Q: What is the target, and where does the binder sit?

A: It is a coil-containing protein, or possibly one domain of it, from an unclassified tailed phage (Caudoviricetes). The site is almost entirely helical and mixes hydrophobic and polar side chains. The structures and outcomes here all come from computation, not from measurement.

Q: These are the starting sequences.

Target: MLDEENEGAKKQQKSRELELLTIRNIMKSENGRAFMWRCLQNCCTFENIFSKDTVQHAHNAGLRSHGLWLDEELRDAATEDYYKMLKENR

Binder: MDLLDELERLIEDPEASILRKAFYLLARAFIKRHPDRVSEESVESLVRIFEEFASPEDIDFMRRFKRENFGLS

Predicted structure:
Amino acid sequence: MLDEENEGAKKQQKSRELELLTIRNIMKSENGRAFMWRCLQNCCTFENIFSKDTVQHAHNAGLRSHGLWLDEELRDAATEDYYKMLKENR
Amino acid sequence: MDLLDELERLIEDPEASILRKAFYLLARAFIKRHPDRVSEESVESLVRIFEEFASPEDIDFMRRFKRENFGLS
């Protein structure tokens, strides 16, 4: 039981590290930053779960959408390049 | 479950382009967070974001993945 929880935690840690590394690699280039910016913008026009009202509430109220998750991941994984992306697209 | 492990392997594949890896990463994240909302239509919507950036070859890989794992006839 405890060993299974430890194995689950190790797998989740490895999975998390892979996510962060992949995001960092994408964000290192201008093309990667432009792509991720497009992904964040499309969360406002993404299918019915990202309708205008839903995106607005999720943006301000909490984690309800893929957009908020992605925004947090980019900030966590590649903080400097994230702000570079914002400057490049604001 | 098997799909999440497969996506992890696809992300780790050194022959996959960075945009294919980005697709697999996002698909994996969507499946993990909202498994009951992920469908062929939602994956296709994700693929369409990539159409402006990725090569036709990468798009073909993404659509094959969609069809194999979410496709209907």

How are the mutants compared?

A: Each is built on the reference, the best design so far, and judged against it. Mutations are in the 73-residue binder, and the residues they contact are the target's.

Q: With D5N/I18V, is the binder predicted to hold the target more firmly?

A: No, less firmly. Binder Asp5 forms a salt bridge with target Lys11, and binder Ile18 rests against target Asn25 and Ile26. Losing a charge or a methyl group could each matter, but the mutant has no reliable placement to inspect.

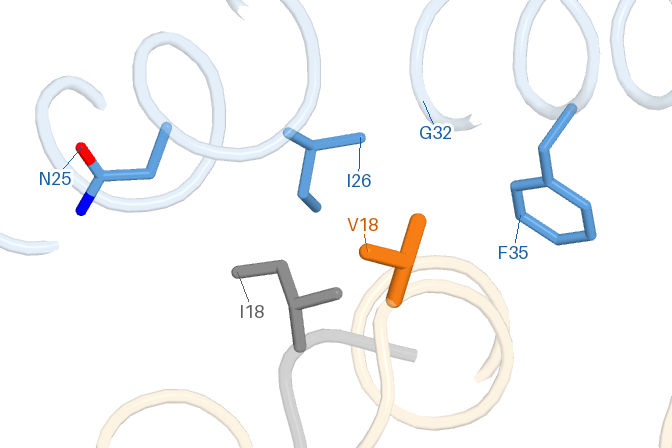
I18V near target Asn25 and Ile26, with the old side chain gray, the new one orange and target residues blue. Throughout, dashed lines are the polar contacts of just the one model drawn; some don't hold up in repeat predictions, and the text doesn't count them.

Q: Is L19M predicted to improve binding, or is it a liability?

A: It greatly improves predicted binding and becomes the reference. Leu19 lies against target Phe35, whereas Met19 only grazes Asn31, Gly32 and Phe35. Binder Ile49 trades target Phe46 for Arg38 and Cys39, and binder Glu8 gains target Ser15. Flexible, unbranched methionine may let the whole binder settle better.

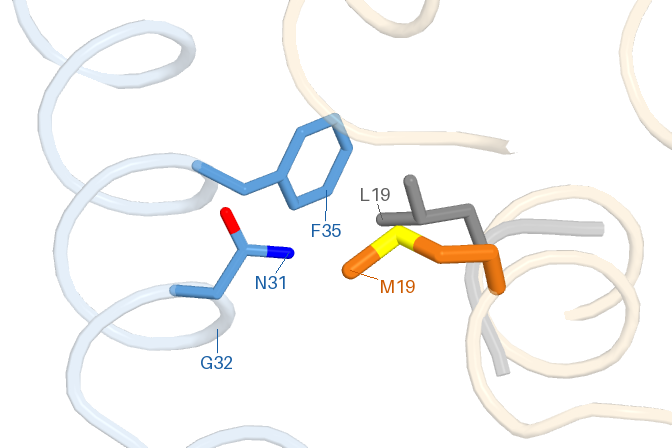
L19M beside target Asn31, Gly32 and Phe35.

Q: Is L26F/R28N/I49L expected to bind less well than the reference?

A: Yes, weaker binding is predicted. Phe26 reaches target Met36, Phe46 and Leu70 as well as Phe35, but Asn28 loses arginine's salt bridge to target Glu19. Leu49 exchanges target Phe35, Arg38, Cys39 and Asn42 for Phe46. The binder shifts, also losing its links to target Lys11 and Ser15.

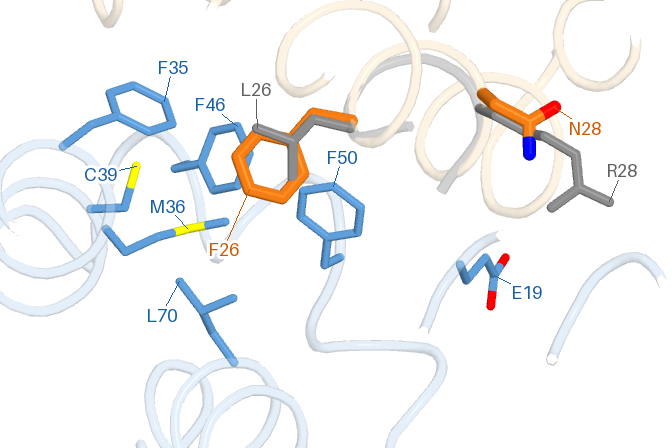
L26F and R28N with target Glu19, Phe35, Met36, Phe46 and Leu70.

Q: Does R33Y give a firmer predicted hold?

A: No, a looser one. Both arginine and tyrosine lie against target Trp69, and contacts are even gained elsewhere, so the contacts do not explain the decline.

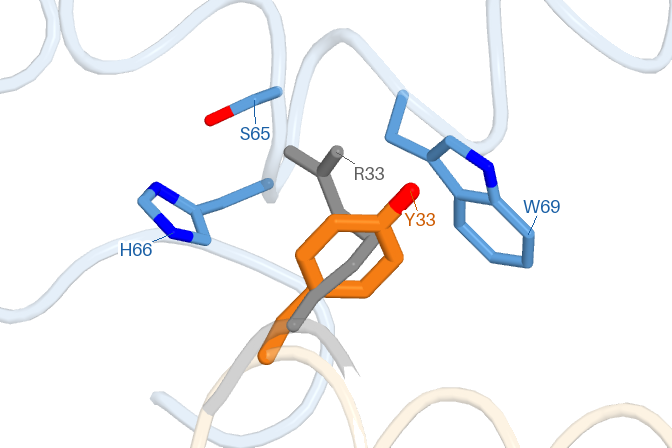
R33Y near target Ser65, His66 and Trp69.

Q: Is E8F/M19H/F53Y a predicted improvement or a liability?

A: A severe liability, leaving no dependable model of the complex. Phe8 cannot make glutamate's side-chain hydrogen bond to target Ser15. His19 and Tyr53 both add polarity to positions facing target Phe35, which may be unwelcome, though the effects cannot be separated.

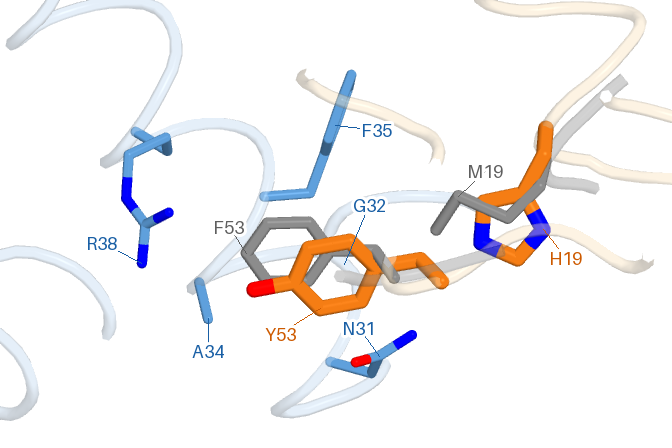
F53Y and M19H overlaid on the reference pose, near target Asn31, Ala34, Phe35 and Arg38.

Q: Is weaker binding predicted for A22W/R28K/R37Y?

A: Yes, predicted binding is much weaker, and the binder's position becomes uncertain. Small Ala22 sits against target Ile26, where tryptophan may not fit. The other mutations replace arginines that form a salt bridge with target Glu19 and a hydrogen bond with target His59.

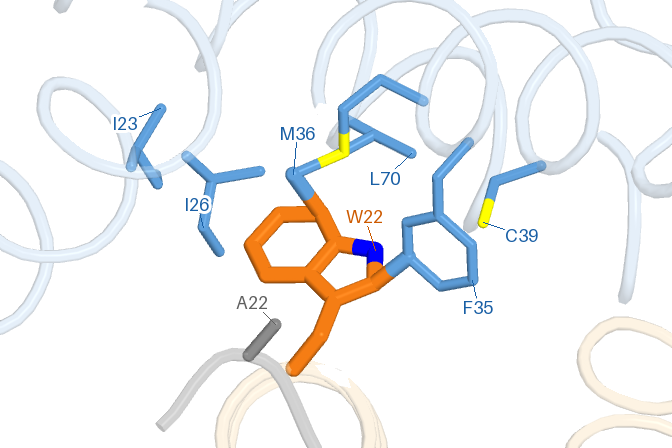
A22W among target Ile23, Ile26, Phe35 and Met36.

Q: Is L25I/F50V/F53L predicted to grip more firmly?

A: No, far less firmly, with no trustworthy docking. In the reference, Leu25 contacts target Glu19 and Ile23, while both phenylalanines meet target Phe35. Shrinking both rings plausibly strips that hydrophobic patch of cover, although the branching of Ile25 could contribute.

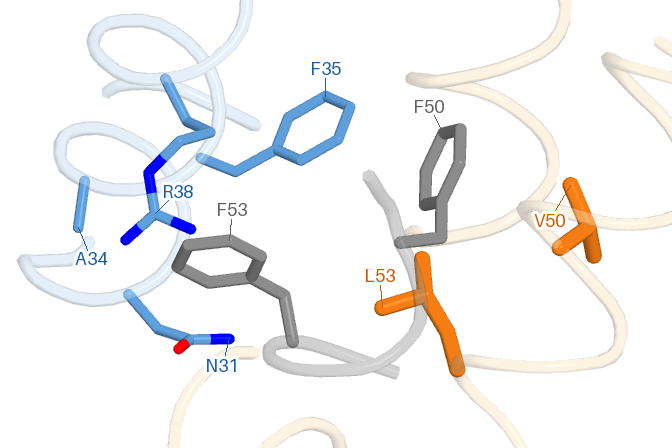
F53L and F50V overlaid on the reference pose, near target Ala34, Phe35 and Arg38.

Q: Does I11M/H34R/R37L help or hurt predicted binding?

A: It helps, and all three mutations carry forward. Leu37 replaces a hydrogen bond to target His59 with packing against His59, Gly62 and Leu63, which may suit a nonpolar side chain. Met11 keeps target Leu18 and swaps Thr22 for Glu19. Arg34 gives up histidine's contact with target His66 and just brushes Gly62. None can be credited alone.

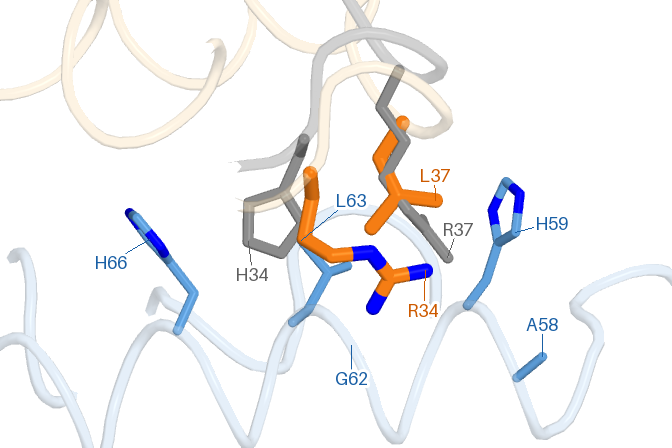
R37L and H34R beside target His59, Gly62, Leu63 and His66.

Q: Would one anticipate I18M/F50Y falling below this reference?

A: Yes, weaker binding is predicted. Met18 keeps target Ile26 but trades Asn25 for Gly32. Tyr50 still meets target Phe35, though its hydroxyl may suit that nonpolar neighbor poorly. Binder Phe53 also loses its backbone hydrogen bond to target Asn31.

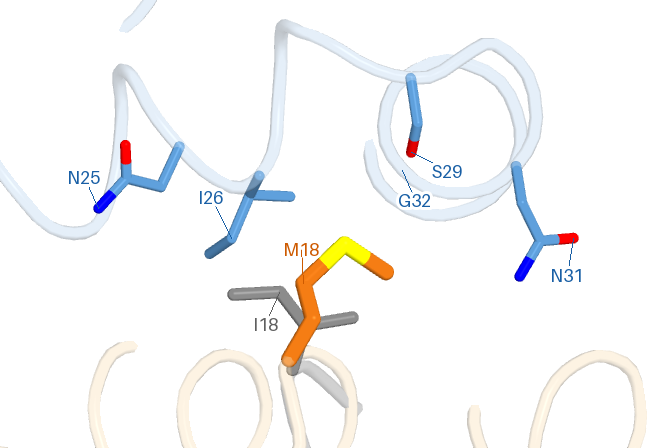
I18M near target Asn25, Ile26 and Gly32.

Q: With M11Q/R28Y, is the modelled hold firmer?

A: No, far looser. Polar Gln11 only skims target Leu18 and Glu19, where methionine fits closely. Tyr28 cannot form arginine's salt bridge to target Glu19, and binder Lys32 loses its own. That acid is left without either partner, a likely cost.

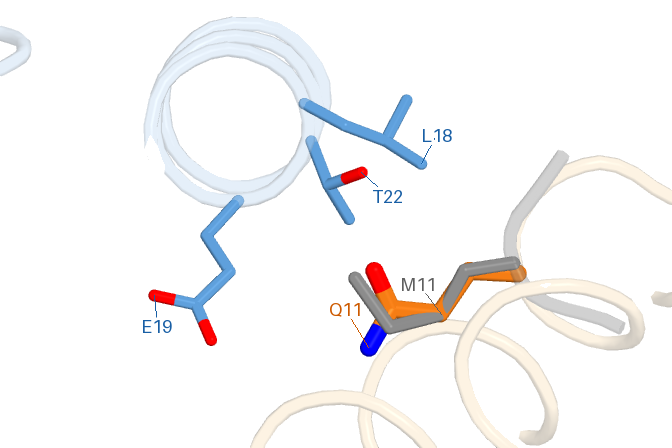
M11Q beside target Leu18, Glu19 and Thr22.

Q: Is M11E/R33K a predicted gain or a liability?

A: A liability. Glu11 keeps target Leu18 and hydrogen-bonds to Thr22, while Lys33, like arginine, leans on target Trp69. However, the salt bridge from binder Lys32 to target Glu19 disappears. A new negative charge near that acid may be unfavorable.

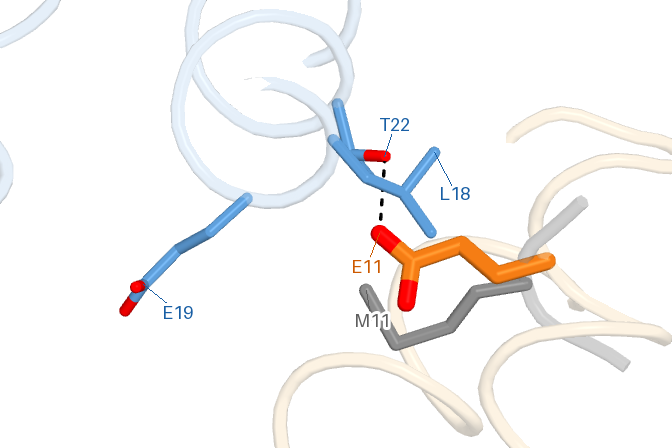
M11E beside target Leu18, Glu19 and Thr22.

Q: Is L25F/A29T expected to bind less well?

A: No, better binding is expected, and it becomes the reference. Leu25 touches target Glu19, Thr22 and Ile23, whereas Phe25 keeps Ile23 and reaches Ile26, Met36 and Leu70. The ring appears to fill a hydrophobic pocket. Thr29 retains alanine's contact with target Trp69 and may share the credit.

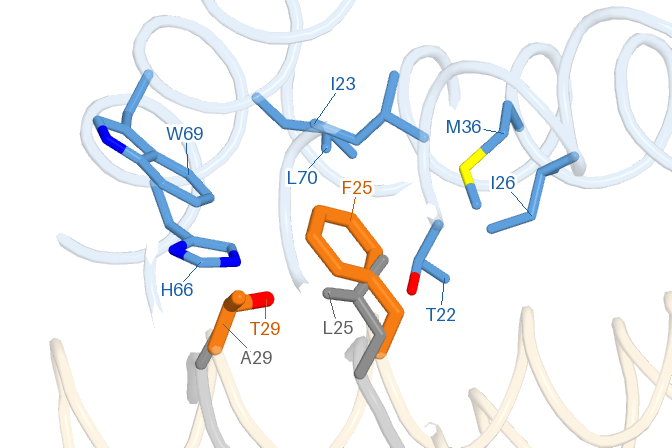
L25F and A29T among target Ile23, Ile26, Met36, Trp69 and Leu70.

Q: Does E12L/K21M tighten the predicted grip?

A: No, it loosens it. Leu12 meets target Leu18 as glutamate does, and Met21, like lysine, scarcely reaches target Thr22. The added hydrophobicity finds no new partners, while binder Phe25 loses target Ile26 and binder Leu26 loses target Met36.

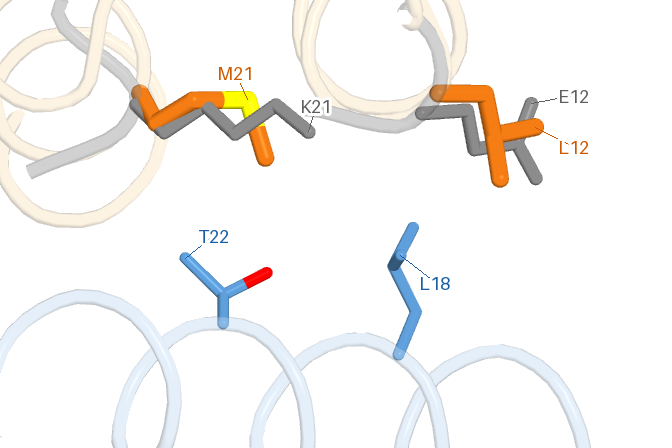
E12L and K21M near target Leu18 and Thr22.

Q: Does F50L improve modelled binding, or is it a liability?

A: It is a liability. Leucine still touches target Phe35, but presumably supports it less well than a ring does. Farther away, binder Phe25 slips off target Ile26, and binder Ser45 loses its hydrogen bond to target Asn42.

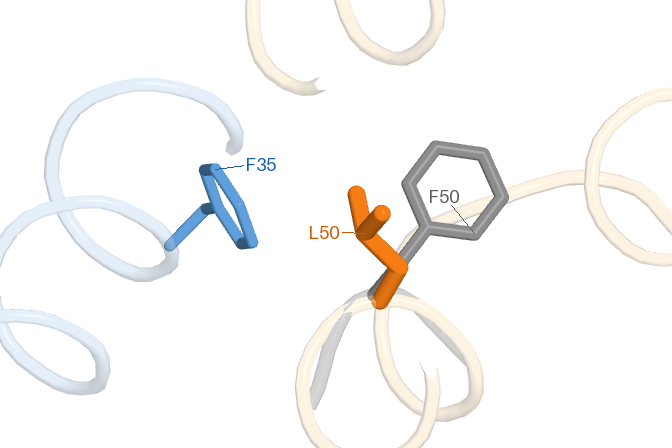
F50L against target Phe35.

Q: Is I18V/R28Y/R34F expected to bind less well than the reference?

A: Yes, far weaker binding is predicted. Val18 exchanges target Asn25 and Ile26 for Ser29, and Tyr28 touches target Glu19 without a salt bridge. Phe34 reaches target Ser65, His66 and Trp69 but forfeits the hydrogen bond that Arg34 now makes to the Gly62 backbone. Binder Arg33 also loses target His66. The new packing seems a poor substitute for these polar links.

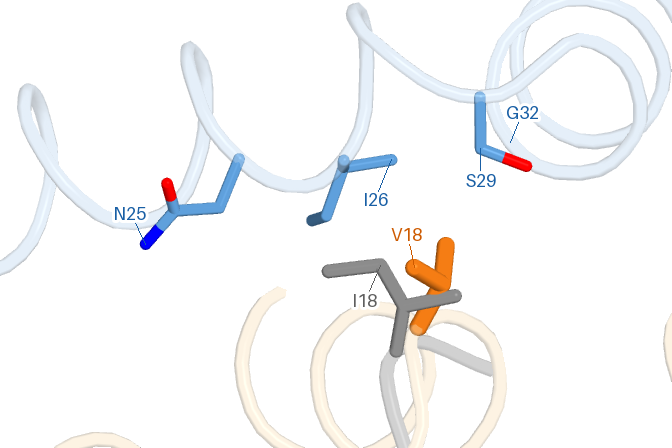
I18V near target Asn25, Ile26 and Ser29.

Q: Is A22M/F25N predicted to hold on more firmly?

A: No, much less firmly, and no convincing bound arrangement emerges. Asparagine is small and polar for the hydrophobic pocket Phe25 occupies, and methionine may crowd target Ile26 and Phe35, where Ala22 nestles.

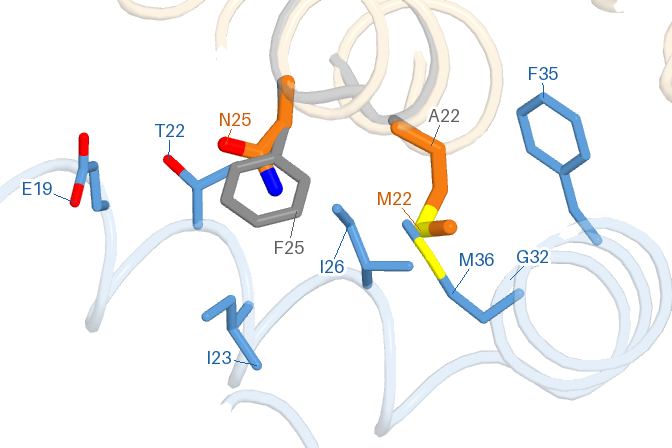
F25N and A22M overlaid on the reference pose, near target Ile23, Ile26, Phe35 and Met36.

Q: Is F30W/E52Y/F53Y a predicted improvement or a liability?

A: A liability. Trp30 keeps target Leu63 and His66 and adds Cys43, while Tyr53 preserves phenylalanine's contacts around target Phe35. Tyr52 loses glutamate's salt bridge to target Arg38, a plausible cause, though binder Phe25 also loses target Ile26.

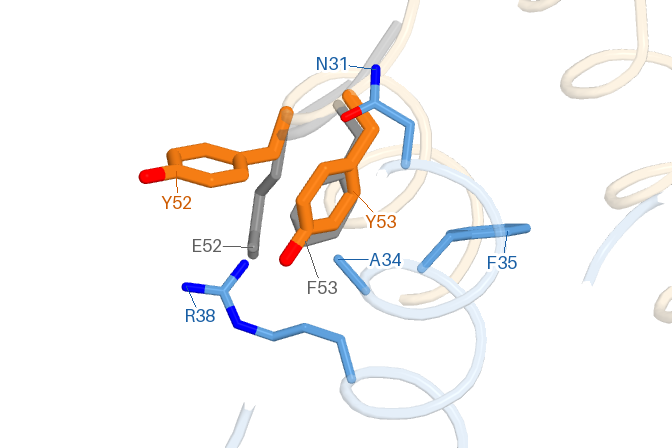
F53Y and E52Y near target Asn31, Ala34, Phe35 and Arg38.

Q: Which design is best overall?

A: The one carrying I11M/L19M/L25F/A29T/H34R/R37L. It has a confidently modelled interface and is predicted to bind far better than the start.

Final binder: MDLLDELERLMEDPEASIMRKAFYFLARTFIKRRPDLVSEESVESLVRIFEEFASPEDIDFMRRFKRENFGLS

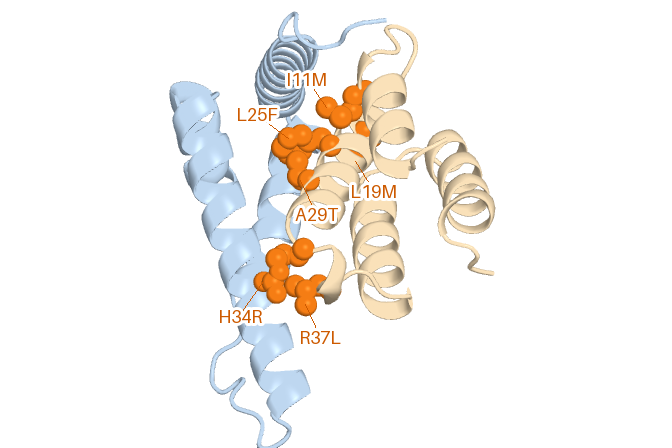
The final complex, with the target pale blue, the binder pale orange and side chains that differ from the start as orange spheres.

Q: What does this target want from a binder?

A: The predictions favor a hydrophobic center with polar links around it. Binder Phe25 fills the pocket of target Ile23, Ile26, Met36 and Leu70, with small Ala22 alongside. Binder Met19, Leu26, Ile49, Phe50 and Phe53 surround target Phe35. Farther out, binder Met11 covers target Leu18, binder Ile18 meets target Ile26, and binder Leu37 meets target Leu63.

Among polar links, they favor binder Arg28 opposite target Glu19, binder Glu52 opposite target Arg38, binder Arg33 at target His66 and Trp69, and binder Arg34 at the target's Gly62 backbone.

They disfavor bulk at binder position 22, polar residues at 11 and 25, smaller side chains at 50, and trading salt bridges for aromatic rings. Single mutations support only Met19 over leucine, Arg33 over tyrosine and Phe50 over leucine; the rest is inferred from combined mutations and modelled contacts.